# Redesigning a Minibinder for a DUF3168 Domain-Containing Protein

The target is a DUF3168 domain-containing protein from Archaea.

Target sequence: MVNKDTVFEDTFNVIWDLINGNVPDPESRTNTQWIFASFPDTTKRTFGGYPIIIVSNPRLSLVRGMNFSKNMYGNTILVNLDIYDTKSSRIDTIGSLIYKAFRDNISTLKSQKLHNMRMNASTTSTGVINGKKIHNRTFVVIFDYAE

Starting minibinder, the first template: HNFKAFDNMSRADAAVMARFILRKAQRAYRPGLGVSPKALQQEIDLARFLARRSGDPELLRQVNDFAEEVRRNQ

Every structure and every change in binding described here was computed, not measured in a laboratory.

## Met17Trp, Phe20Met and Lys24Asn

These three substitutions sat along the binder's first helix. Met17 packed on the target's Phe8. Phe20 reached Phe8, Glu9, Phe12, Asn57 and Pro58. Lys24 lay against Phe12, Ala37 and Asn57, and its side chain hydrogen-bonded to Asn57 and to the backbone of Ala37.

The variant was predicted to bind worse, so the starting design stayed the template. None of the new side chains settled into a reliable position. Asparagine is shorter than lysine and uncharged, which may have cost some of these contacts, but the three effects cannot be separated.

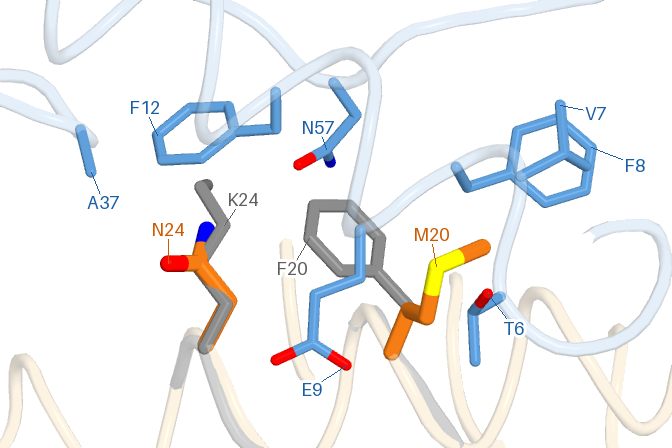
Phe20Met and Lys24Asn laid onto the template's pose, with old side chains gray, new ones orange, and target residues including Phe8, Phe12, Ala37 and Asn57 blue. Dashes in these pictures mark polar contacts in a single prediction; the description keeps to bonds found in a majority of the models.

## Val16Tyr and Gly34Val

Val16, also on the first helix, packed on the target's Asp5 and Phe8. Gly34, in the loop between the binder's helices, used its backbone to hydrogen-bond with the backbone of Asp41.

This variant ranked lower than the template, which was kept. Neither new residue was placed with confidence. Both substitutions added bulk, and the interface may have had little room for it, though the pair does not show which one mattered.

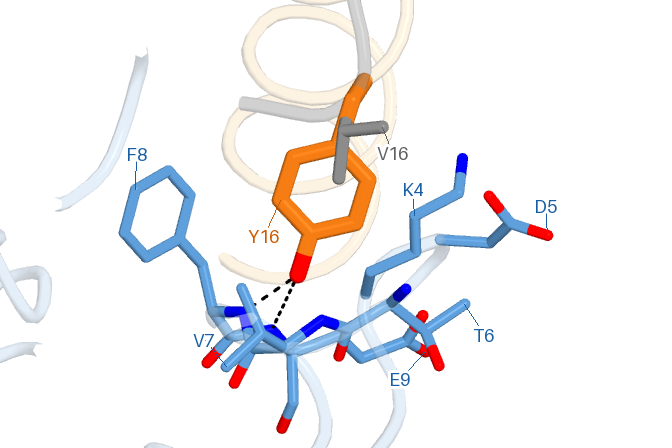
Val16Tyr beside target residues including Asp5 and Phe8.

## Met17Gln

Here Met17 was changed alone. In the template its flexible, nonpolar side chain rested on the target's Phe8.

The substitution was predicted to impair binding, and Met17 was retained. The model gave glutamine no dependable position. A likely cost was exchanging a nonpolar side chain for a polar one without a settled hydrogen-bonding partner.

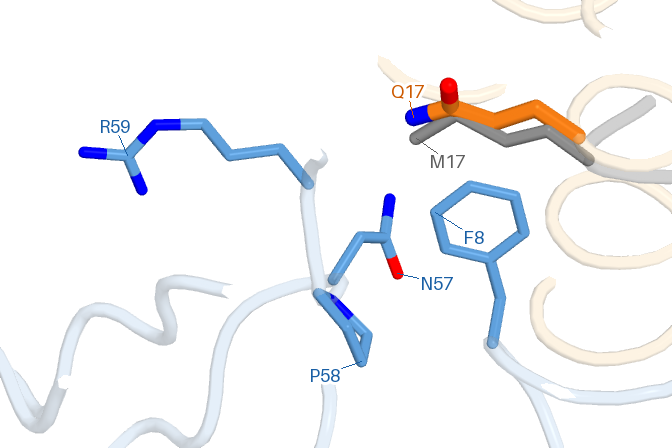
Met17Gln near the target's Phe8, Asn57, Pro58 and Arg59.

## Val35Pro and Lys38Glu

Val35, in the loop between the helices, packed on the target's Ser38. Lys38, at the second helix, had no steady contact with the target.

The modelled interface improved, and both substitutions were carried into a new template. Pro35 made only slight contact with Ser38, Phe39, Pro40 and Asp41, while Glu38 still touched nothing steadily. Nearby, the binder's Leu33 now packed on Pro40 and Phe47, although Ser36 no longer packed on Asp41. Proline's rigidity may have suited the loop, but the share of each substitution is unknown.

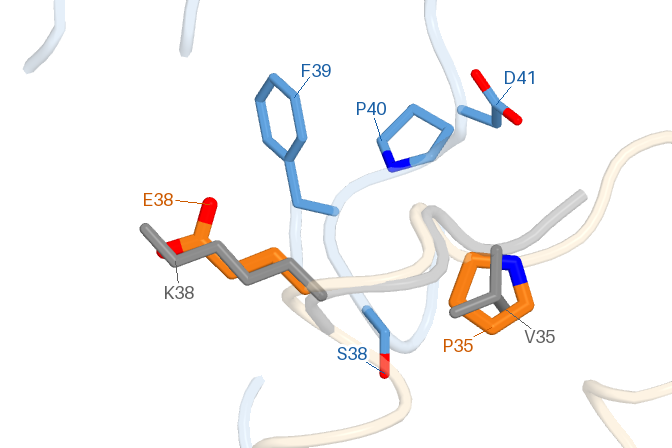
Val35Pro and Lys38Glu, with the target's Ser38, Phe39, Pro40 and Asp41.

## Ser36Asp

Ser36 followed Pro35 in the same loop. Its backbone hydrogen-bonded with the backbone of the target's Phe39.

Changing it to aspartate was predicted to be very harmful, so Ser36 stayed. The new residue had no trustworthy placement. The added negative charge may have been repelled by the target's Asp41, which lies close to this loop.

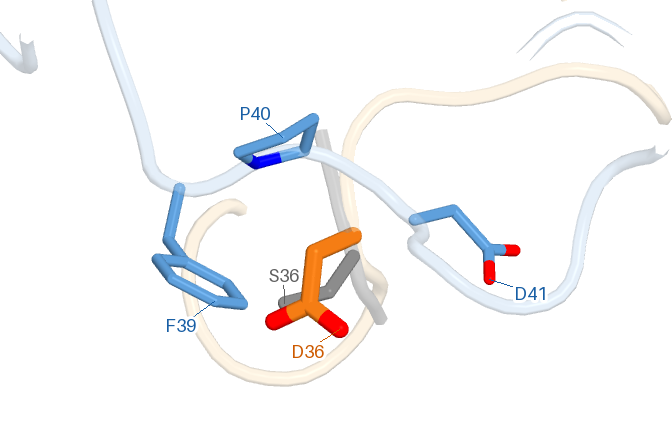
Ser36Asp laid onto the template's pose, near the target's Phe39, Pro40 and Asp41.

## Asp13Ile

Asp13 sat near the start of the first helix. Its side chain hydrogen-bonded to the backbone of the target's Met1 and Val2, and it also packed on Met1.

The variant was predicted to bind far better, and Ile13 joined the template. The contacts with Met1 and Val2 gave way to packing on Phe8. A nonpolar side chain probably suits that aromatic neighbor better than a charged one does.

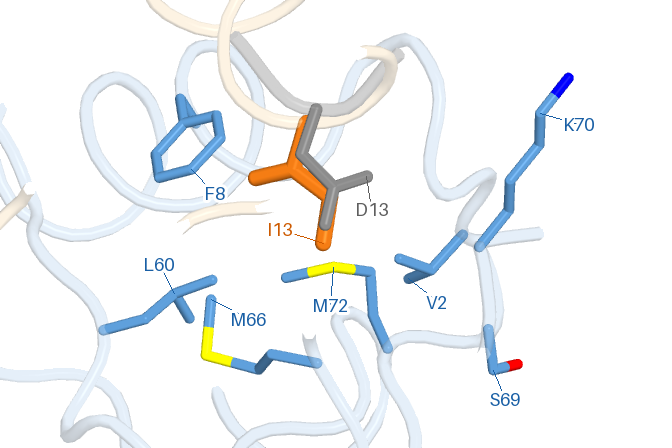
Asp13Ile among target residues including Val2, Phe8, Leu60 and Met72.

## Lys24Asp and Ser36Gly

Lys24 still packed on the target's Phe12 and Ala37, with its side-chain hydrogen bonds to Asn57 and the backbone of Ala37. Ser36 kept its backbone pairing with Phe39.

Together these substitutions ranked far lower, and the template did not change. Neither new residue was confidently positioned. Aspartate is shorter than lysine and carries the opposite charge, so it may not have been able to replace lysine's contacts; glycine's contribution remains unresolved.

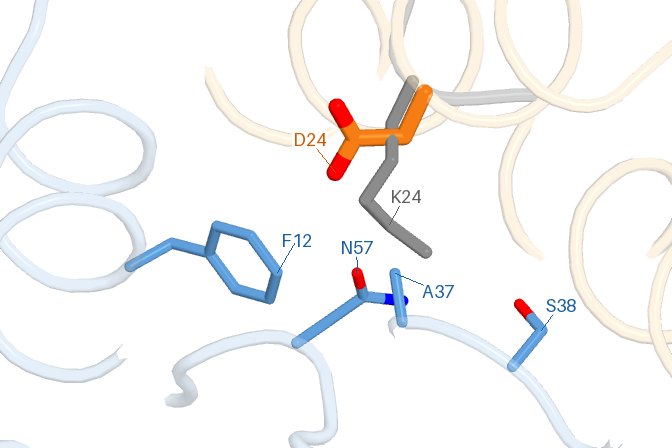
Lys24Asp laid onto the template's pose, near the target's Phe12, Ala37, Ser38 and Asn57.

## Ile13Arg, Phe20Tyr and Pro35Gly

Ile13 packed on the target's Phe8. Phe20 held its broad contact with Phe8, Glu9, Phe12, Asn57 and Pro58, and Pro35 lightly touched the stretch from Ser38 to Asp41.

The modelled interface deteriorated sharply, and all three template residues were kept. No replacement had a reliable position. Arginine's charge was probably a poor match for Phe8, but the variant does not isolate that effect.

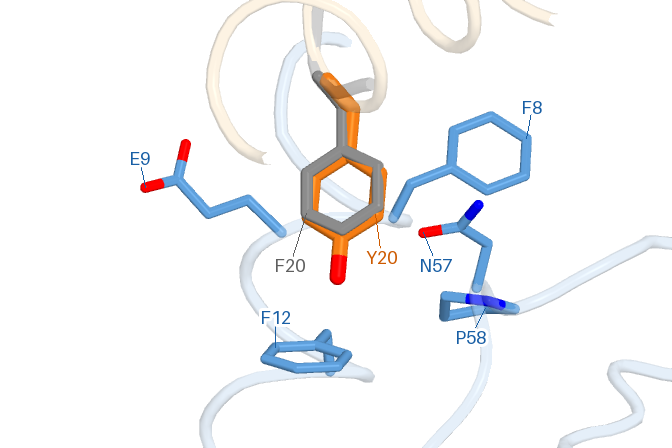
Phe20Tyr laid onto the template's pose, with the target's Phe8, Glu9, Phe12, Asn57 and Pro58.

## Ala12Glu

Ala12, beside Ile13 on the first helix, made no steady contact with the target.

Its replacement was predicted to be harmless, with binding about the same, and the template kept Ala12. Glu12 formed a salt bridge with the target's Lys4 but also came close to the like-charged Asp5. Attraction and repulsion may have roughly cancelled.

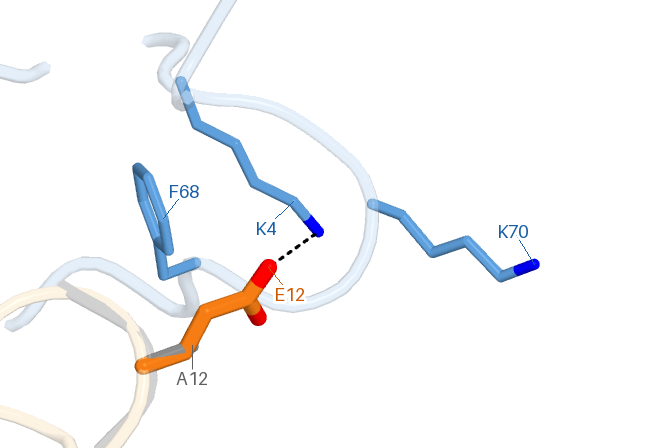
Ala12Glu near the target's Lys4, Phe68 and Lys70.

## Phe6Tyr, Ala12Glu and Met17Gln

Phe6, in the loop before the first helix, only grazed the target's Arg59. Ala12 had no steady contact, and Met17 packed on Phe8.

The combination was predicted to improve binding, and all three substitutions entered the template. Tyr6 packed on Arg59, and Glu12 packed on and formed a salt bridge with Lys4. Gln17 still packed on Phe8, while its side chain hydrogen-bonded to the backbone of Pro58. The binder's Met9 also gained packing on Leu60. The new polar contacts plausibly helped, but no single substitution can take the credit.

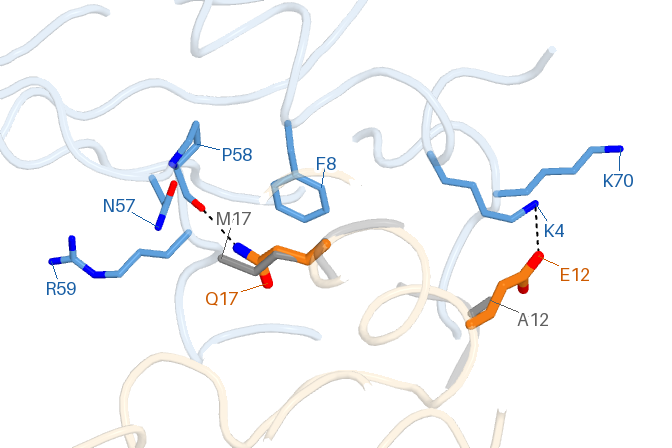
Met17Gln and Ala12Glu, with target residues including Lys4, Phe8 and Pro58.

## Pro35Asn

Pro35 made only light contact with the target's Ser38, Phe39, Pro40 and Asp41.

The asparagine variant was predicted to bind far worse, so proline remained. Asn35 grazed the same four residues, but packing disappeared elsewhere: Met9 lost Leu60, and Leu33 lost Phe36 and Pro40. Asparagine is more flexible than proline, which may have left the loop less well held.

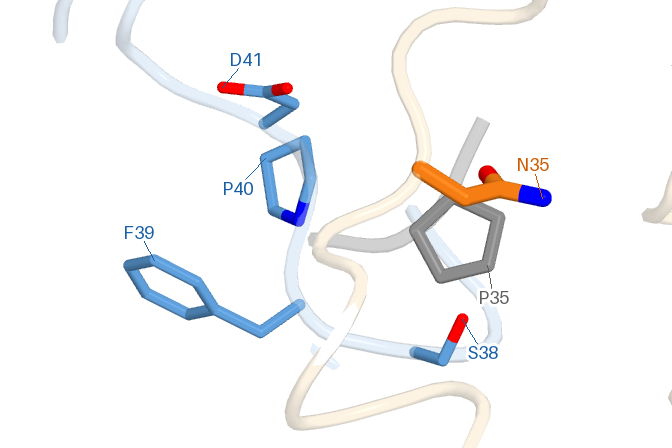
Pro35Asn beside the target's Ser38, Phe39, Pro40 and Asp41.

## Asn8Ser, Arg23Gln and Ala39Phe

Asn8, in the loop before the first helix, packed on the target's Leu62. Arg23, on that helix, formed a salt bridge with Glu9. Ala39, on the second helix, packed on Phe39.

This trio was predicted to be severely harmful, and none of it was adopted. Ser8 kept Leu62, and Phe39 of the binder packed on the target's Ser38 and Phe39. The backbone of the binder's Gly32 even gained a hydrogen bond to Lys44. However, Gln23 hardly met Glu9, Met9 lost Leu60, and Leu33 lost Phe36 and Pro40. Losing arginine's charge probably weakened the hold on Glu9, though the other changes may also have contributed.

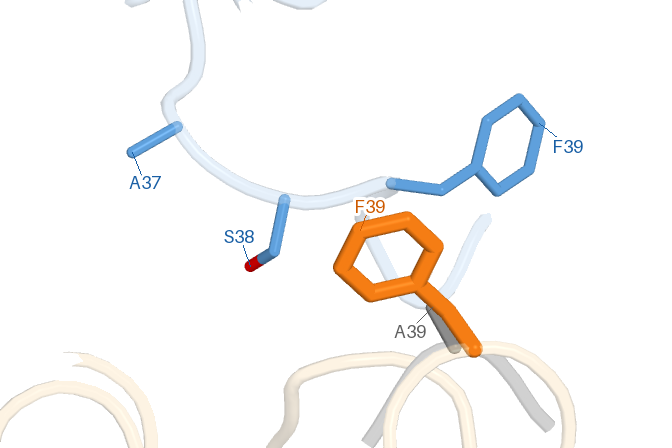
Ala39Phe near the target's Ala37, Ser38 and Phe39.

## Ile13Leu, Ser36Ala and Glu43Arg

In the current template, Ile13 packed on the target's Lys4, Phe8 and Met72. Ser36 maintained its backbone pairing with Phe39, and Glu43, on the second helix, hydrogen-bonded to Asn57.

The variant ranked far below the template, which was left as it was. None of the replacements was placed confidently. Leucine is as nonpolar as isoleucine, so loss of greasiness at position 13 does not explain the drop, and the contacts do not reveal which substitution caused it.

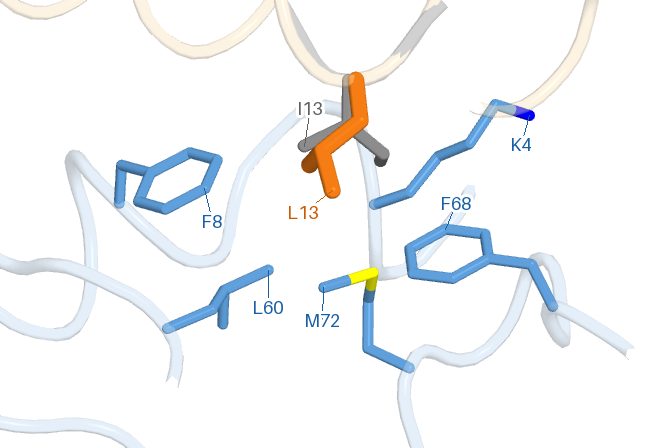
Ile13Leu laid onto the template's pose, near target residues including Lys4, Phe8 and Met72.

## Tyr6Phe and Leu46Phe

Tyr6 packed on the target's Arg59, while Leu46, on the second helix, brushed Asn57.

Binding was predicted to worsen, and both original residues were kept. Phe6 packed on Arg64 instead of Arg59, Phe46 had no steady contact, and Met9 lost Leu60. Removing tyrosine's polar hydroxyl may have favored the shift at position 6, but the two substitutions were not separated.

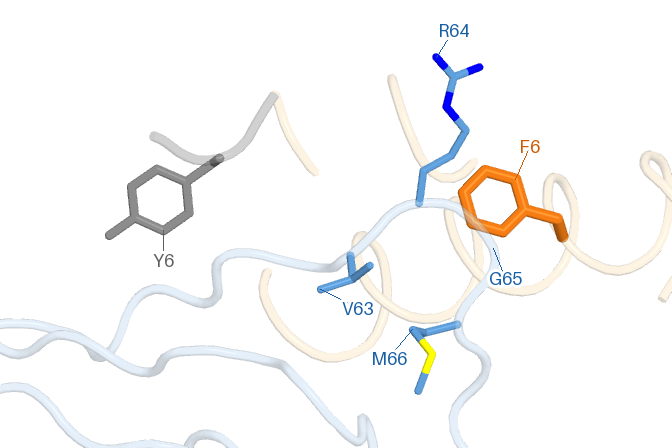
Tyr6Phe in the variant's pose, with the old binder laid onto it and the target's Val63, Arg64, Gly65 and Met66 shown.

## Phe20Arg

Phe20 was now tested alone. It packed on the target's Phe8, Glu9, Phe12, Asn57 and Pro58.

The substitution was predicted to impair binding greatly, and Phe20 was retained. Arg20 had no dependable position. A charged side chain was probably a poor substitute for an aromatic one beside Phe8 and Phe12.

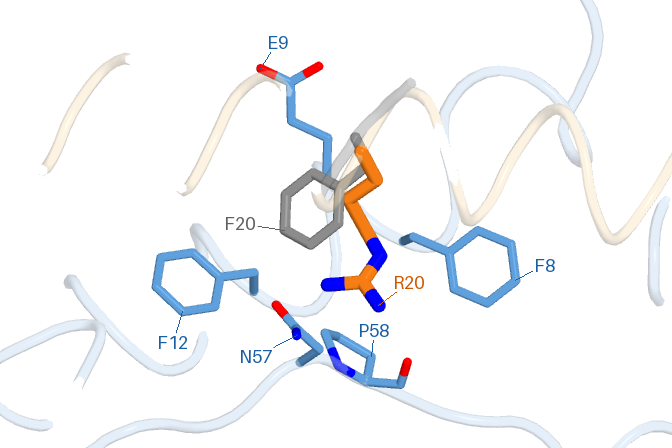
Phe20Arg laid onto the template's pose, with the target's Phe8, Glu9, Phe12, Asn57 and Pro58.

## Tyr6Met, Asn8Gln and Arg27Ala

Tyr6 packed on the target's Arg59 and Asn8 on Leu62. Arg27, on the first helix, made only marginal contact with Glu9.

The modelled interface became far worse, so the template was unchanged. The new side chains had no settled positions. Losing tyrosine's aromatic ring beside Arg59 may have contributed, but the effects remain entangled.

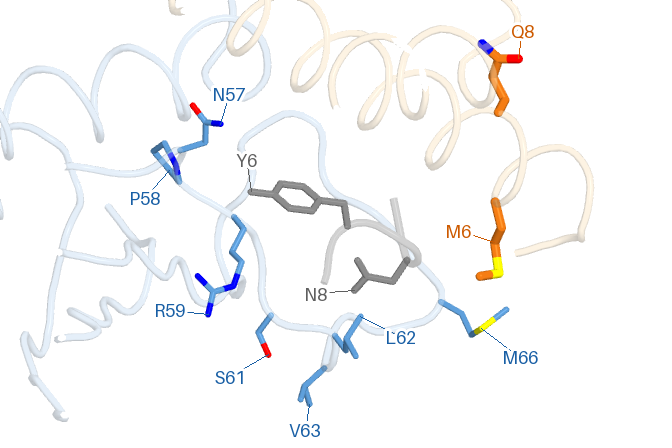
Tyr6Met and Asn8Gln laid onto the template's pose, near target residues including Arg59 and Leu62.

## Leu33Glu

Leu33, in the loop between the helices, packed on the target's Phe36, Pro40, Thr46 and Phe47.

The variant was predicted to bind worse, and leucine stayed. Glu33 made no steady contact. Pro35 gained packing on Ser38, but Glu12 again came close to the like-charged Asp5. Glutamate's charge was probably unsuited to this largely nonpolar pocket.

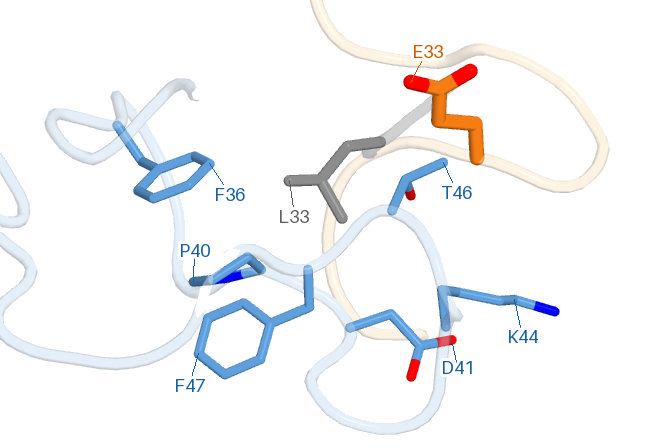
Leu33Glu among target residues including Phe36, Pro40, Thr46 and Phe47.

## The final design

The best design was the template carrying Phe6Tyr, Ala12Glu, Asp13Ile, Met17Gln, Val35Pro and Lys38Glu. It was predicted to bind far better than the starting design.

Final sequence: HNFKAYDNMSREIAAVQARFILRKAQRAYRPGLGPSPEALQQEIDLARFLARRSGDPELLRQVNDFAEEVRRNQ

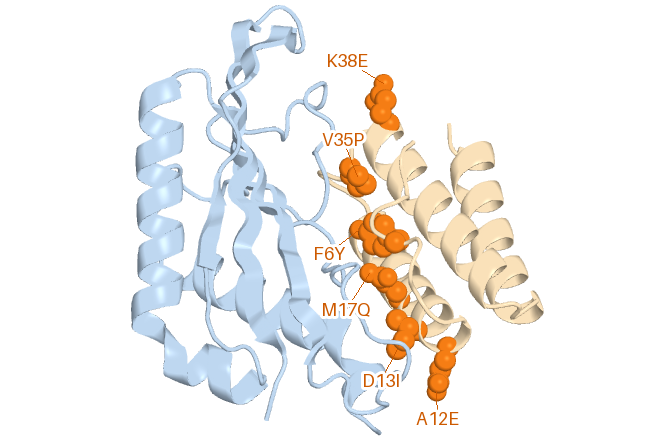
The whole final complex, with the target pale blue, the binder pale orange, and side chains that differ from the start shown as orange spheres.

## What this target wants from a binder

The predictions favor a first helix with a nonpolar face against the target's Phe8 and Phe12. Phe20 is its broadest contact: arginine alone was very harmful there, and methionine and tyrosine appeared only in losing combinations. Ile13 brought a large gain by itself, whereas arginine and leucine were tried only alongside other changes. Val16 adds a smaller nonpolar contact.

Around that face, charge and polarity should match the target. Arg23 pairs with Glu9, Lys24 reaches Asn57 and the Ala37 backbone, and Glu12 can pair with Lys4 but risks meeting Asp5. Gln17 depends on its setting: it was unfavorable alone in the starting design, yet part of a favorable trio with Tyr6 and Glu12.

The loop between the helices favors Leu33 for the pocket around Phe36, Pro40 and Phe47, Pro35 for reasons its light contacts do not fully explain, and Ser36 beside Phe39. Glutamate, asparagine and aspartate, respectively, were each unfavorable there when tested alone. In the loop before the first helix, Tyr6 against Arg59, Asn8 against Leu62 and Met9 against Leu60 complete the predicted contact surface, though the evidence on replacing Tyr6 and Asn8 comes only from combinations.

The main things to avoid are charge against the nonpolar patches, extra negative charge near Asp41, and the loss of side chains that already pair with Glu9 or Asn57. The first two rest partly on single substitutions; the last rests on combinations and is less certain.